# Mutating a minibinder against a flavodoxin-like protein

The target is a flavodoxin-like domain-containing protein from Planococcaceae.

Target sequence: MIQVLILYTSSTGNTEEIAELLKKELDQNVFNITLEALEMGNIDSHHLLEYDGILFGTYTYDDGDLPFETDIFCDVLRTVNMTGKVVGVFGSGDTAYNQFCSAVDLMKVEFKQQHAETIQHTVKIDLYPDEEEDFQSIKKLATEFQQTALNAFTTKKVE

Starting binder sequence: MSELEKIIEYAKSKGFFAVLRRGLNSGKPYGYVYNKNAAMTIQPKPYDGIKATNLTEEEKKDAIEIAKMLQELIKKQ

Predicted starting complex, target first:
Amino acid sequence: MIQVLILYTSSTGNTEEIAELLKKELDQNVFNITLEALEMGNIDSHHLLEYDGILFGTYTYDDGDLPFETDIFCDVLRTVNMTGKVVGVFGSGDTAYNQFCSAVDLMKVEFKQQHAETIQHTVKIDLYPDEEEDFQSIKKLATEFQQTALNAFTTKKVE
Amino acid sequence: MSELEKIIEYAKSKGFFAVLRRGLNSGKPYGYVYNKNAAMTIQPKPYDGIKATNLTEEEKKDAIEIAKMLQELIKKQ
């Protein structure tokens, strides 16, 4: 089975709700899903590298900066080589602020700098997922992640 | 030893990590004081606060003291 970590930071539970919905959208007959909250940002790099794919969720500070948990996590991420890993990024924000979900974009860059294959579609949700567009965005990320992971980790016959 | 290094060593003696960062988007300074149970973020933003469960009053006092040291260092920058 393809090993997937859904790893998220959440302040008010909004990002956690997206993480739970993503878990539901993944085919659990194919993917072994581990869902973890990143409480203080400090995670063992060996634990992170045990997975084939990562769905990473973060909230965003008002000025568009990484929140505490995500900023500390980047210290760990910068020490590892993510070659051969598939990564999708998601998060929640508040459209009342000019820097809507900037941490999602920042983290996509951070994972790409460590050589992960990053999923083009990101989920950026105003507050919590409550609109049809939110659910369709979550489904799109799940679909693109699964297809990319299947292509990467299931051998097709080649000459 | 730099002033930041002295603060980090003092924090460690009290069971805390102390960190000074620049925001990747804004470039502004953030101070963090944290252990396994609690974190305090120091910034001019409205999100300053302690994420705390299970801190004793003495641990809280130590975290606030360390946070003030980081805040003074930020002001000198």
């Amino acid at each position: 089975m393809i090993q997937v970590l859904i790893l998220y930071t959440s302040s008010t539970g909004n990002t956690e709700e997206i993480a739970e919905l993503l878990k539901k959208e993944l085919d659990q007959n194919v993917f072994n899903i581990t869902l973890e909250a990143l409480e203080m940002g400090n995670i063992d790099s060996h634990h992170l590298l045990e997975y084939d794919g990562i769905l990473f969720g973060t909230y965003t500070y008002d000025d568009g900066d990484l929140p505490f948990e995500t900023d500390i996590f980047c210290d760990v991420l910068r020490t590892v080589n993510m070659t051969g890993k598939v990564v999708g990024v998601f998060g929640s924000g508040d459209t009342a602020y000019n820097q809507f979900c900037s941490a999602v974009d920042l983290m996509k860059v951070e994972f790409k700098q460590q050589h992960a294959e990053t999923i083009q579609h990101t989920v950026k949700i105003d507050l919590y997922p409550d609109e049809e567009e939110d659910f369709q965005s979550i489904k799109k990320l799940a679909t693109e992640f699964q297809q990319t992971a299947l292509n990467a980790f299931t051998t097709k016959k080649v000459e | 030893m730099s002033e930041l290094e002295k603060i980090i060593e003092y924090a460690k003696s009290k069971g805390f990590f102390a960190v000074l960062r620049r925001g990747l988007n804004s470039g502004k300074p953030y101070g963090y004081v944290y252990n396994k149970n609690a974190a305090m973020t120091i910034q001019p933003k409205p999100y300053d606060g302690i994420k705390a469960t299970n801190l004793t009053e003495e641990e809280k006092k130590d975290a606030i003291e360390i946070a003030k040291m980081l805040q003074e260092l930020i002001k000198k920058q």

All structures and outcomes here come from comparing computed models, and none has been measured.

## Step 1: Y32K/Y47F

Q: Does Y32K/Y47F improve binding, or is it a liability?

A: It's a predicted liability. In the binder's second strand, Y32 rests against target F68, D71 and I72 and hydrogen-bonds to D71, while the binder's loop residue Y47 touches target D62. The mutant cannot be placed reliably on the target. Lysine may be a poor substitute for a broad aromatic ring, but the effects of the two mutations cannot be separated. The starting sequence remains the working design.

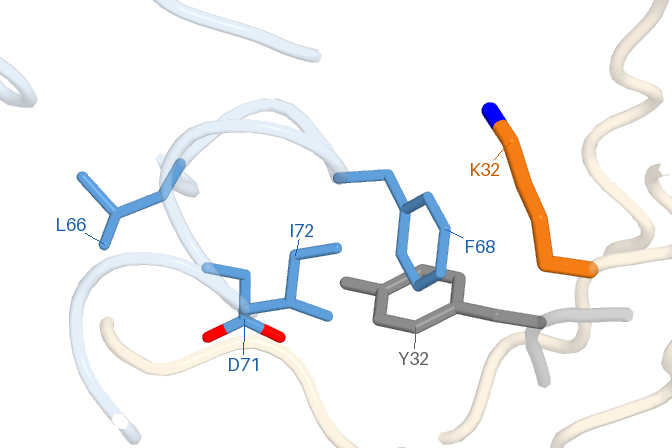
Y32K near target L66, F68, D71 and I72, with the old side chain in gray, the new one in orange and target residues in blue. Throughout, dashed lines are the polar contacts of just the one model drawn; the text counts only contacts that most of the models share.

## Step 2: S26T

Q: What is the expected binding outcome of S26T?

A: Probably diminished binding. The binder's loop residue S26 hydrogen-bonds to target D65 through both backbone and side chain. Threonine keeps the hydroxyl, yet the modelled complex becomes uncertain, perhaps because the added methyl crowds the loop or shifts its backbone. Serine stays.

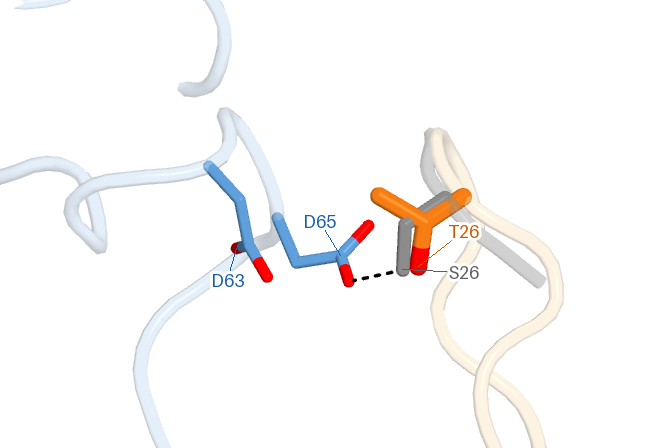
S26T beside target D63 and D65.

## Step 3: K45L/Y47D

Q: Does K45L/Y47D compromise binding relative to the working design?

A: No, it's predicted to roughly match it. Binder loop position 45 makes no lasting contact as lysine or leucine. Y47D gives up the contact with target D62, and binder R21 stops packing against target D71. Neither contact appears essential, but with no gain the pair is set aside.

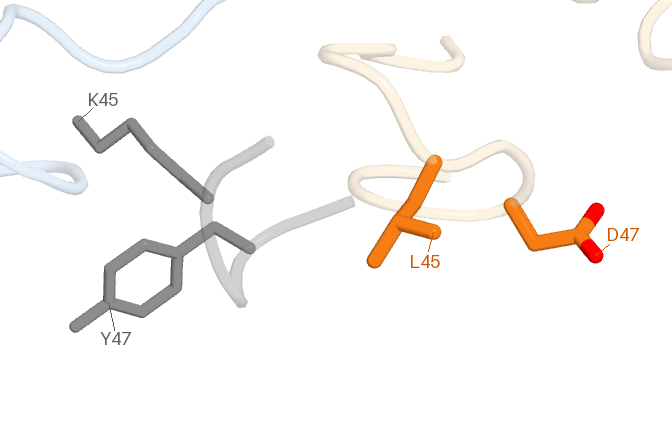
K45L/Y47D, with the old binder laid onto the new pose and no target residue near enough to draw.

## Step 4: Y30L

Q: Will the target be bound less tightly after Y30L?

A: No, more tightly, according to the prediction. On the binder's second strand, Y30 lies against target Y61 and D65 and hydrogen-bonds to D65. Leucine only grazes them, but other binder residues engage: the L24 backbone bonds to target D65, while T41 packs against target Y61 and D48 hydrogen-bonds to it. The smaller side chain may let its neighbours settle closer. Y30L joins the working design.

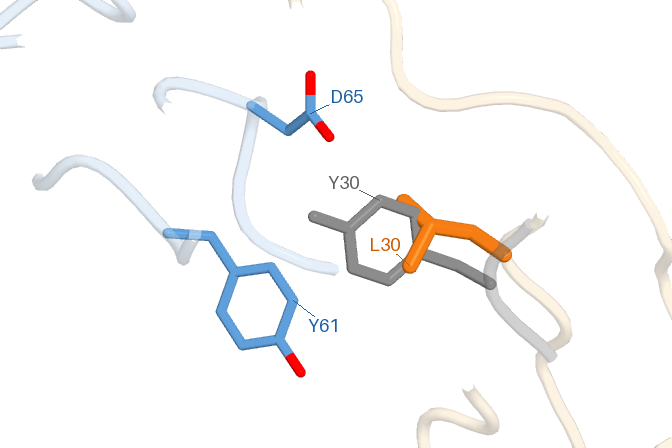
Y30L beside target Y61 and D65.

## Step 5: Y32I

Q: Is Y32I expected to increase the binder's affinity for the target?

A: No; a large decrease is expected, and no dependable binding arrangement emerges. Isoleucine suits a strand, but lacks the ring that covers target F68 and I72 and the hydroxyl that reaches target D71. Being hydrophobic is apparently not enough here, so tyrosine stays.

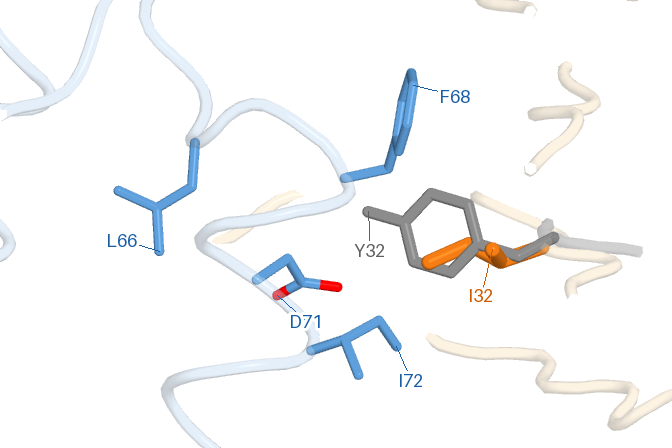
Y32I with target L66, F68, D71 and I72.

## Step 6: S26H/Y34F

Q: What would you expect if S26H/Y34F were tested against the target?

A: Expect much weaker binding. The model no longer settles on a clear complex. Histidine may be too bulky where binder S26 meets target D65. Y34F removes the hydroxyl from a second-strand ring that lies against target F68 and I72, and its share of the loss is unknown. Neither mutation is kept.

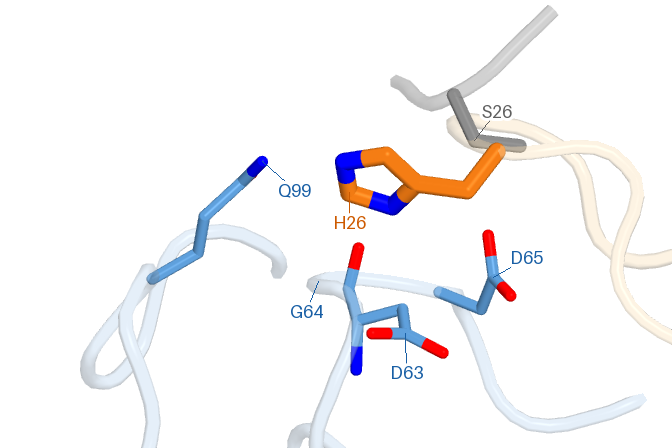
S26H with target D63, G64, D65 and Q99.

## Step 7: R21M

Q: Does R21M improve binding, or is it a liability?

A: It's predicted to be a severe liability. R21, on the binder's first strand, packs against target D71 and forms salt bridges with D71 and D75, despite the target's positive R78 nearby. Methionine is long but uncharged, and the mutant has no convincing placement. Losing the partner for both acids is the likely cause. Arginine stays.

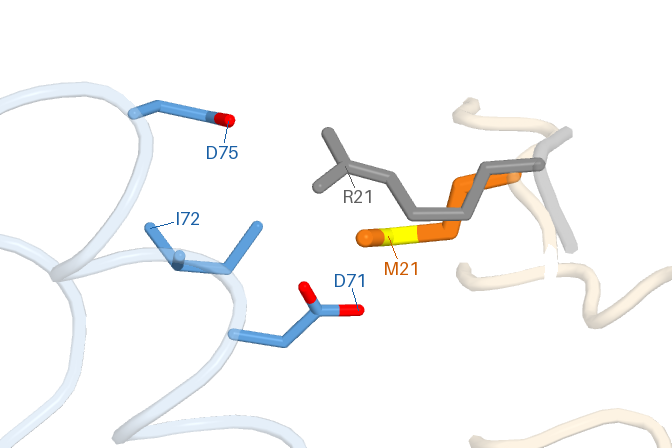
R21M laid onto the earlier design's pose, with target D71, I72 and D75.

## Step 8: R21H

Q: What is the expected binding outcome of R21H?

A: Probably diminished binding, though less drastically than with methionine. Histidine still touches target D71 and hydrogen-bonds to both D71 and D75. Elsewhere, binder Q43 gains a hydrogen bond to target Y61, and binder K28 loses its packing against target D63. A mostly neutral histidine seems to replace arginine's salt bridges only in part, and it is not carried forward.

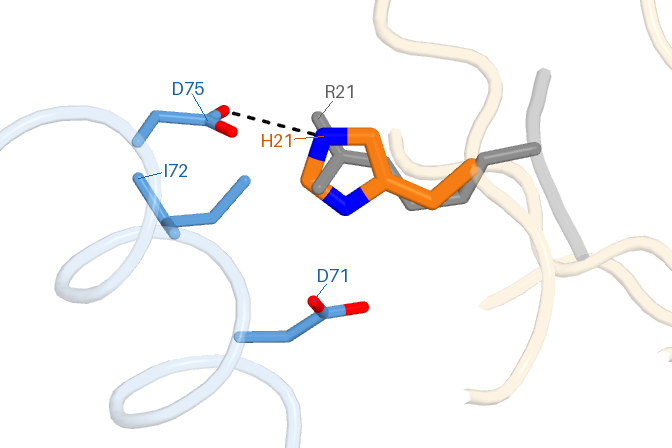
R21H with target D71, I72 and D75.

## Step 9: A38G/D48E

Q: Does A38G/D48E compromise binding relative to the working design?

A: Yes, badly, in the prediction. A38, in the binder's third strand, just brushes target M40, and the binder's loop residue D48 hydrogen-bonds to target Y61. With both changed, the binder's position becomes uncertain. Glycine could loosen the strand, the longer glutamate could misalign the bond, or both. The pair is dropped.

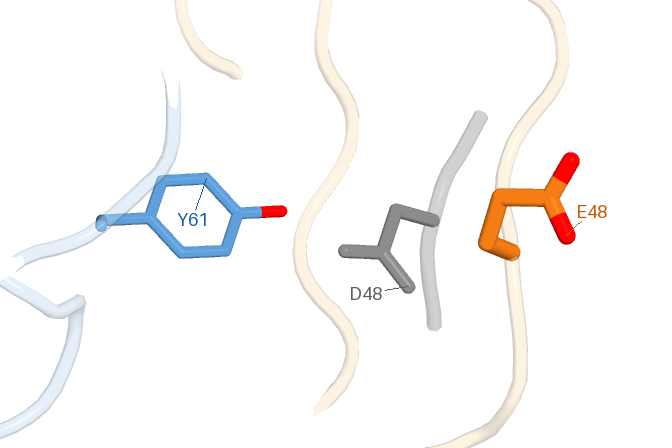
D48E beside target Y61.

## Step 10: Q43T/G49D

Q: Will the target be bound less tightly after Q43T/G49D?

A: No, it's predicted to be bound more tightly. Both are binder loop positions. Q43 leans on target Y61, which threonine hardly reaches, and position 49 has no stable contact before or after. The contacts don't explain the gain. Both mutations enter the working design.

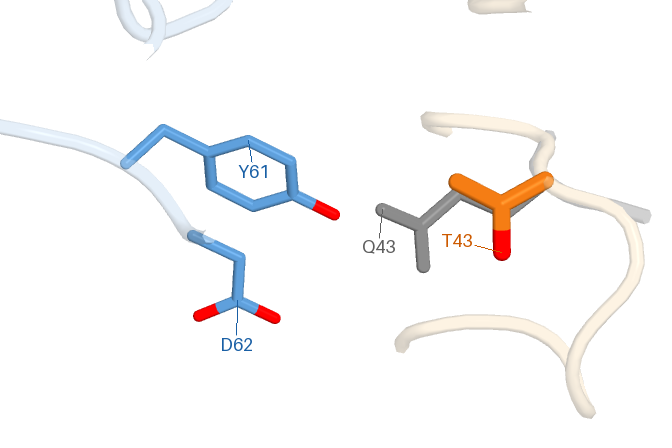
Q43T near target Y61 and D62.

## Step 11: S26F/A38G

Q: Is S26F/A38G expected to increase affinity?

A: No; a steep decrease is expected, with no trustworthy model of the complex. Phenylalanine adds bulk and cannot make serine's side-chain bond to target D65, while glycine removes the methyl near target M40. The result fits a need for serine at binder position 26, though A38G may contribute too. Both are discarded.

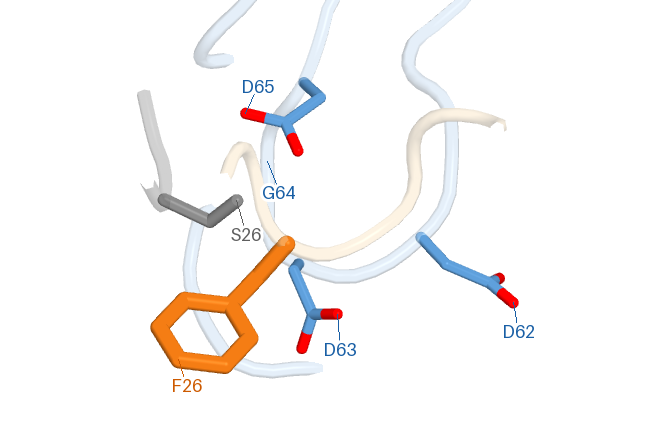
S26F laid onto the earlier design's pose, with target D62, D63, G64 and D65.

## Step 12: P46K/Y47I

Q: What would you expect if P46K/Y47I were applied to the binder?

A: Expect stronger binding, probably. By now, neither of these binder loop residues holds a steady contact. The new K46 forms a salt bridge with target D62, I47 stays unengaged, and binder N25 gains a hydrogen bond to target Q99. A positive charge beside this acidic target loop is a plausible reason, although neither mutation is tested alone. Both are carried forward.

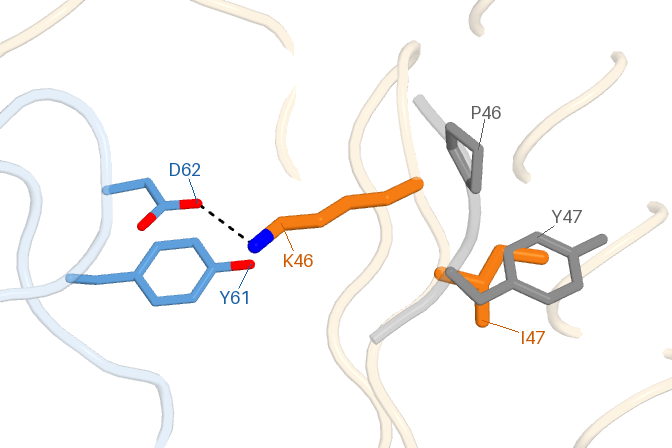
P46K/Y47I near target Y61 and D62.

## Step 13: D48A

Q: Does D48A improve binding, or is it a liability?

A: It's a liability in the model. Binder D48 both hydrogen-bonds to target Y61 and packs against it, whereas alanine only skims it. Binder N25 also loses its bond to target Q99. The target's tyrosine seems to favor a polar partner here, so aspartate stays.

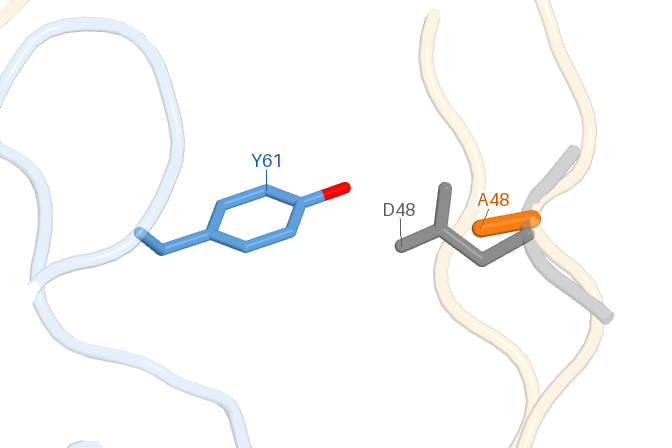
D48A beside target Y61.

## Step 14: L30A

Q: What is the expected binding outcome of L30A?

A: Probably diminished binding. Binder L30 lightly touches target Y61 and D71, and alanine holds no contact with either. Binder R21 also stops packing against target D71, and binder N25 lets go of target Q99. Together with step 4, this suggests that position 30 prefers an intermediate size. Leucine stays.

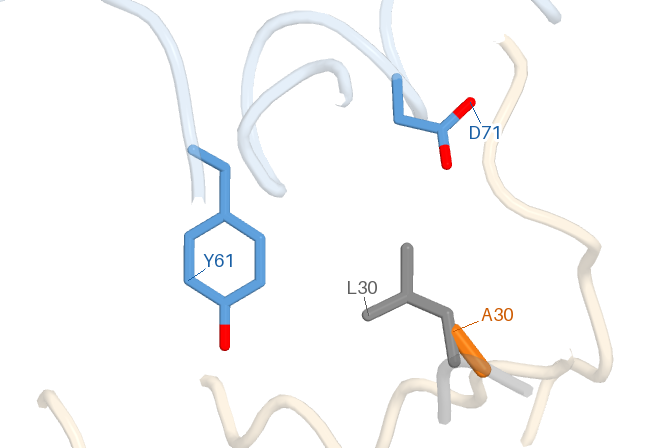
L30A with target Y61 and D71.

## Step 15: K68E

Q: Does K68E compromise binding relative to the working design?

A: No, predicted binding is about the same. This position in the binder's second helix has no regular target contact with either charge. Elsewhere, binder I50 picks up target F68, binder K51 moves its salt bridge from target E69 to E39, and binder N25 loses its bond to target Q99. These shifts bring no net benefit, and K68E is left out.

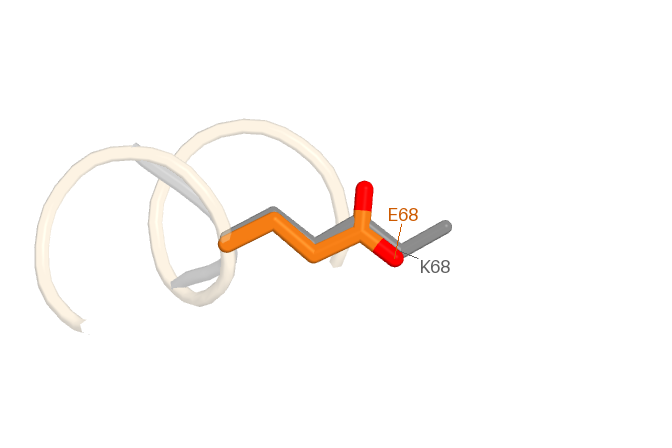
K68E, with no target residue close enough to draw.

## Step 16: Y32I/N37I

Q: Will the target be bound less tightly after Y32I/N37I?

A: Yes, far less tightly, by prediction. Binder I32 still meets target F68 and D71, but loses tyrosine's contact with I72 and its hydrogen bond to D71. In a binder loop, N37I gives up a faint contact with target M40. Target F68 also loses binder Y34, though it gains binder K51. Since Y32I alone is so damaging in step 5, it probably accounts for much of this loss. Neither mutation is kept.

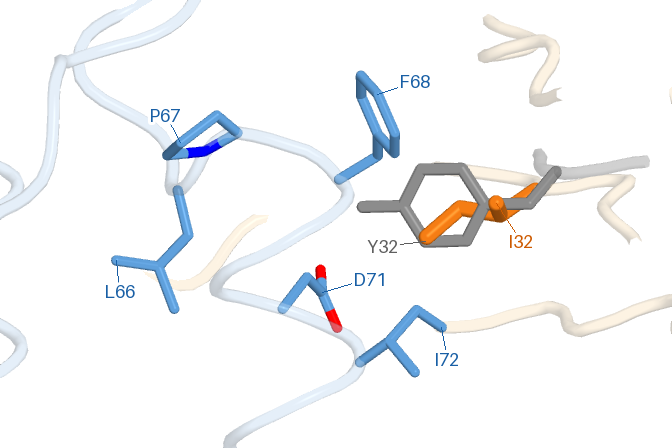
Y32I with target L66, P67, F68, D71 and I72.

## Step 17: K28E

Q: Is K28E expected to increase affinity?

A: No; little change is expected. K28, on the binder's second strand, lies against target D63 and forms a salt bridge with it. Glutamate loses both interactions, and the bond from binder N25 to target Q99 goes too. The bridge may be worth little, as is common for charge pairs exposed to water. The working design keeps lysine.

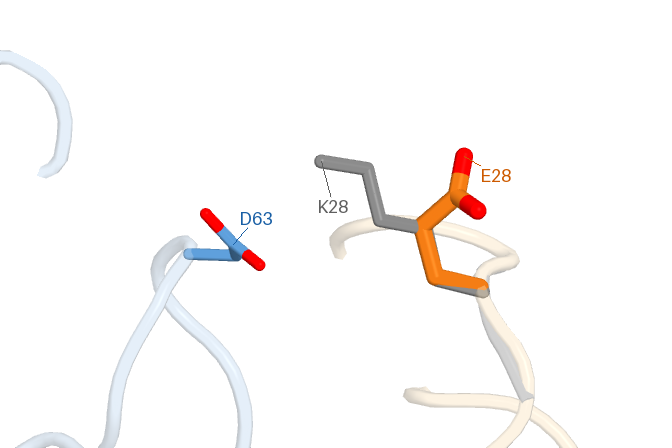
K28E near target D63.

## The final design

The best design is the one from step 12, carrying Y30L/Q43T/P46K/Y47I/G49D. It is predicted to bind far better than the start, and its interface is modelled with confidence.

Final sequence: MSELEKIIEYAKSKGFFAVLRRGLNSGKPLGYVYNKNAAMTITPKKIDDIKATNLTEEEKKDAIEIAKMLQELIKKQ

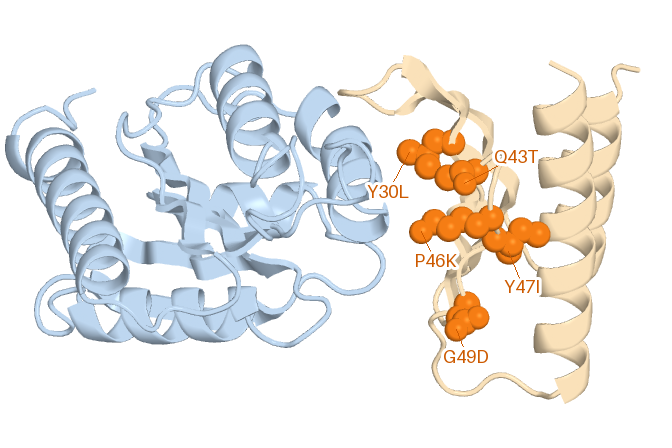
The final complex, with the target in pale blue, the binder in pale orange and side chains that differ from the start as orange spheres.

## What this target wants from a binder

Along the target helix bearing F68, D71, I72 and D75, the predictions favor arginine at binder position 21 to pair with both acids, and tyrosine at 32 to combine packing with a hydrogen bond. Binder Y34 extends that packing, although it is never changed alone.

At the target's acidic loop, binder L24, N25 and S26 all make backbone hydrogen bonds to target D65, and the small serine is preferred at 26 even over threonine. Around target Y61, the models favor a medium-sized leucine at binder position 30 and a hydrogen-bonding aspartate at 48, with T41 packing alongside. P46K/Y47I, which adds a salt bridge to target D62, and Q43T/G49D are each supported only as pairs.

The predictions argue against removing the binder's charge at 21, replacing the ring at 32, enlarging 26, or trimming 30 or 48 to alanine. Other contacts look dispensable: binder K28 with target D63, and binder N25 with target Q99, can both go with little computed change in binding.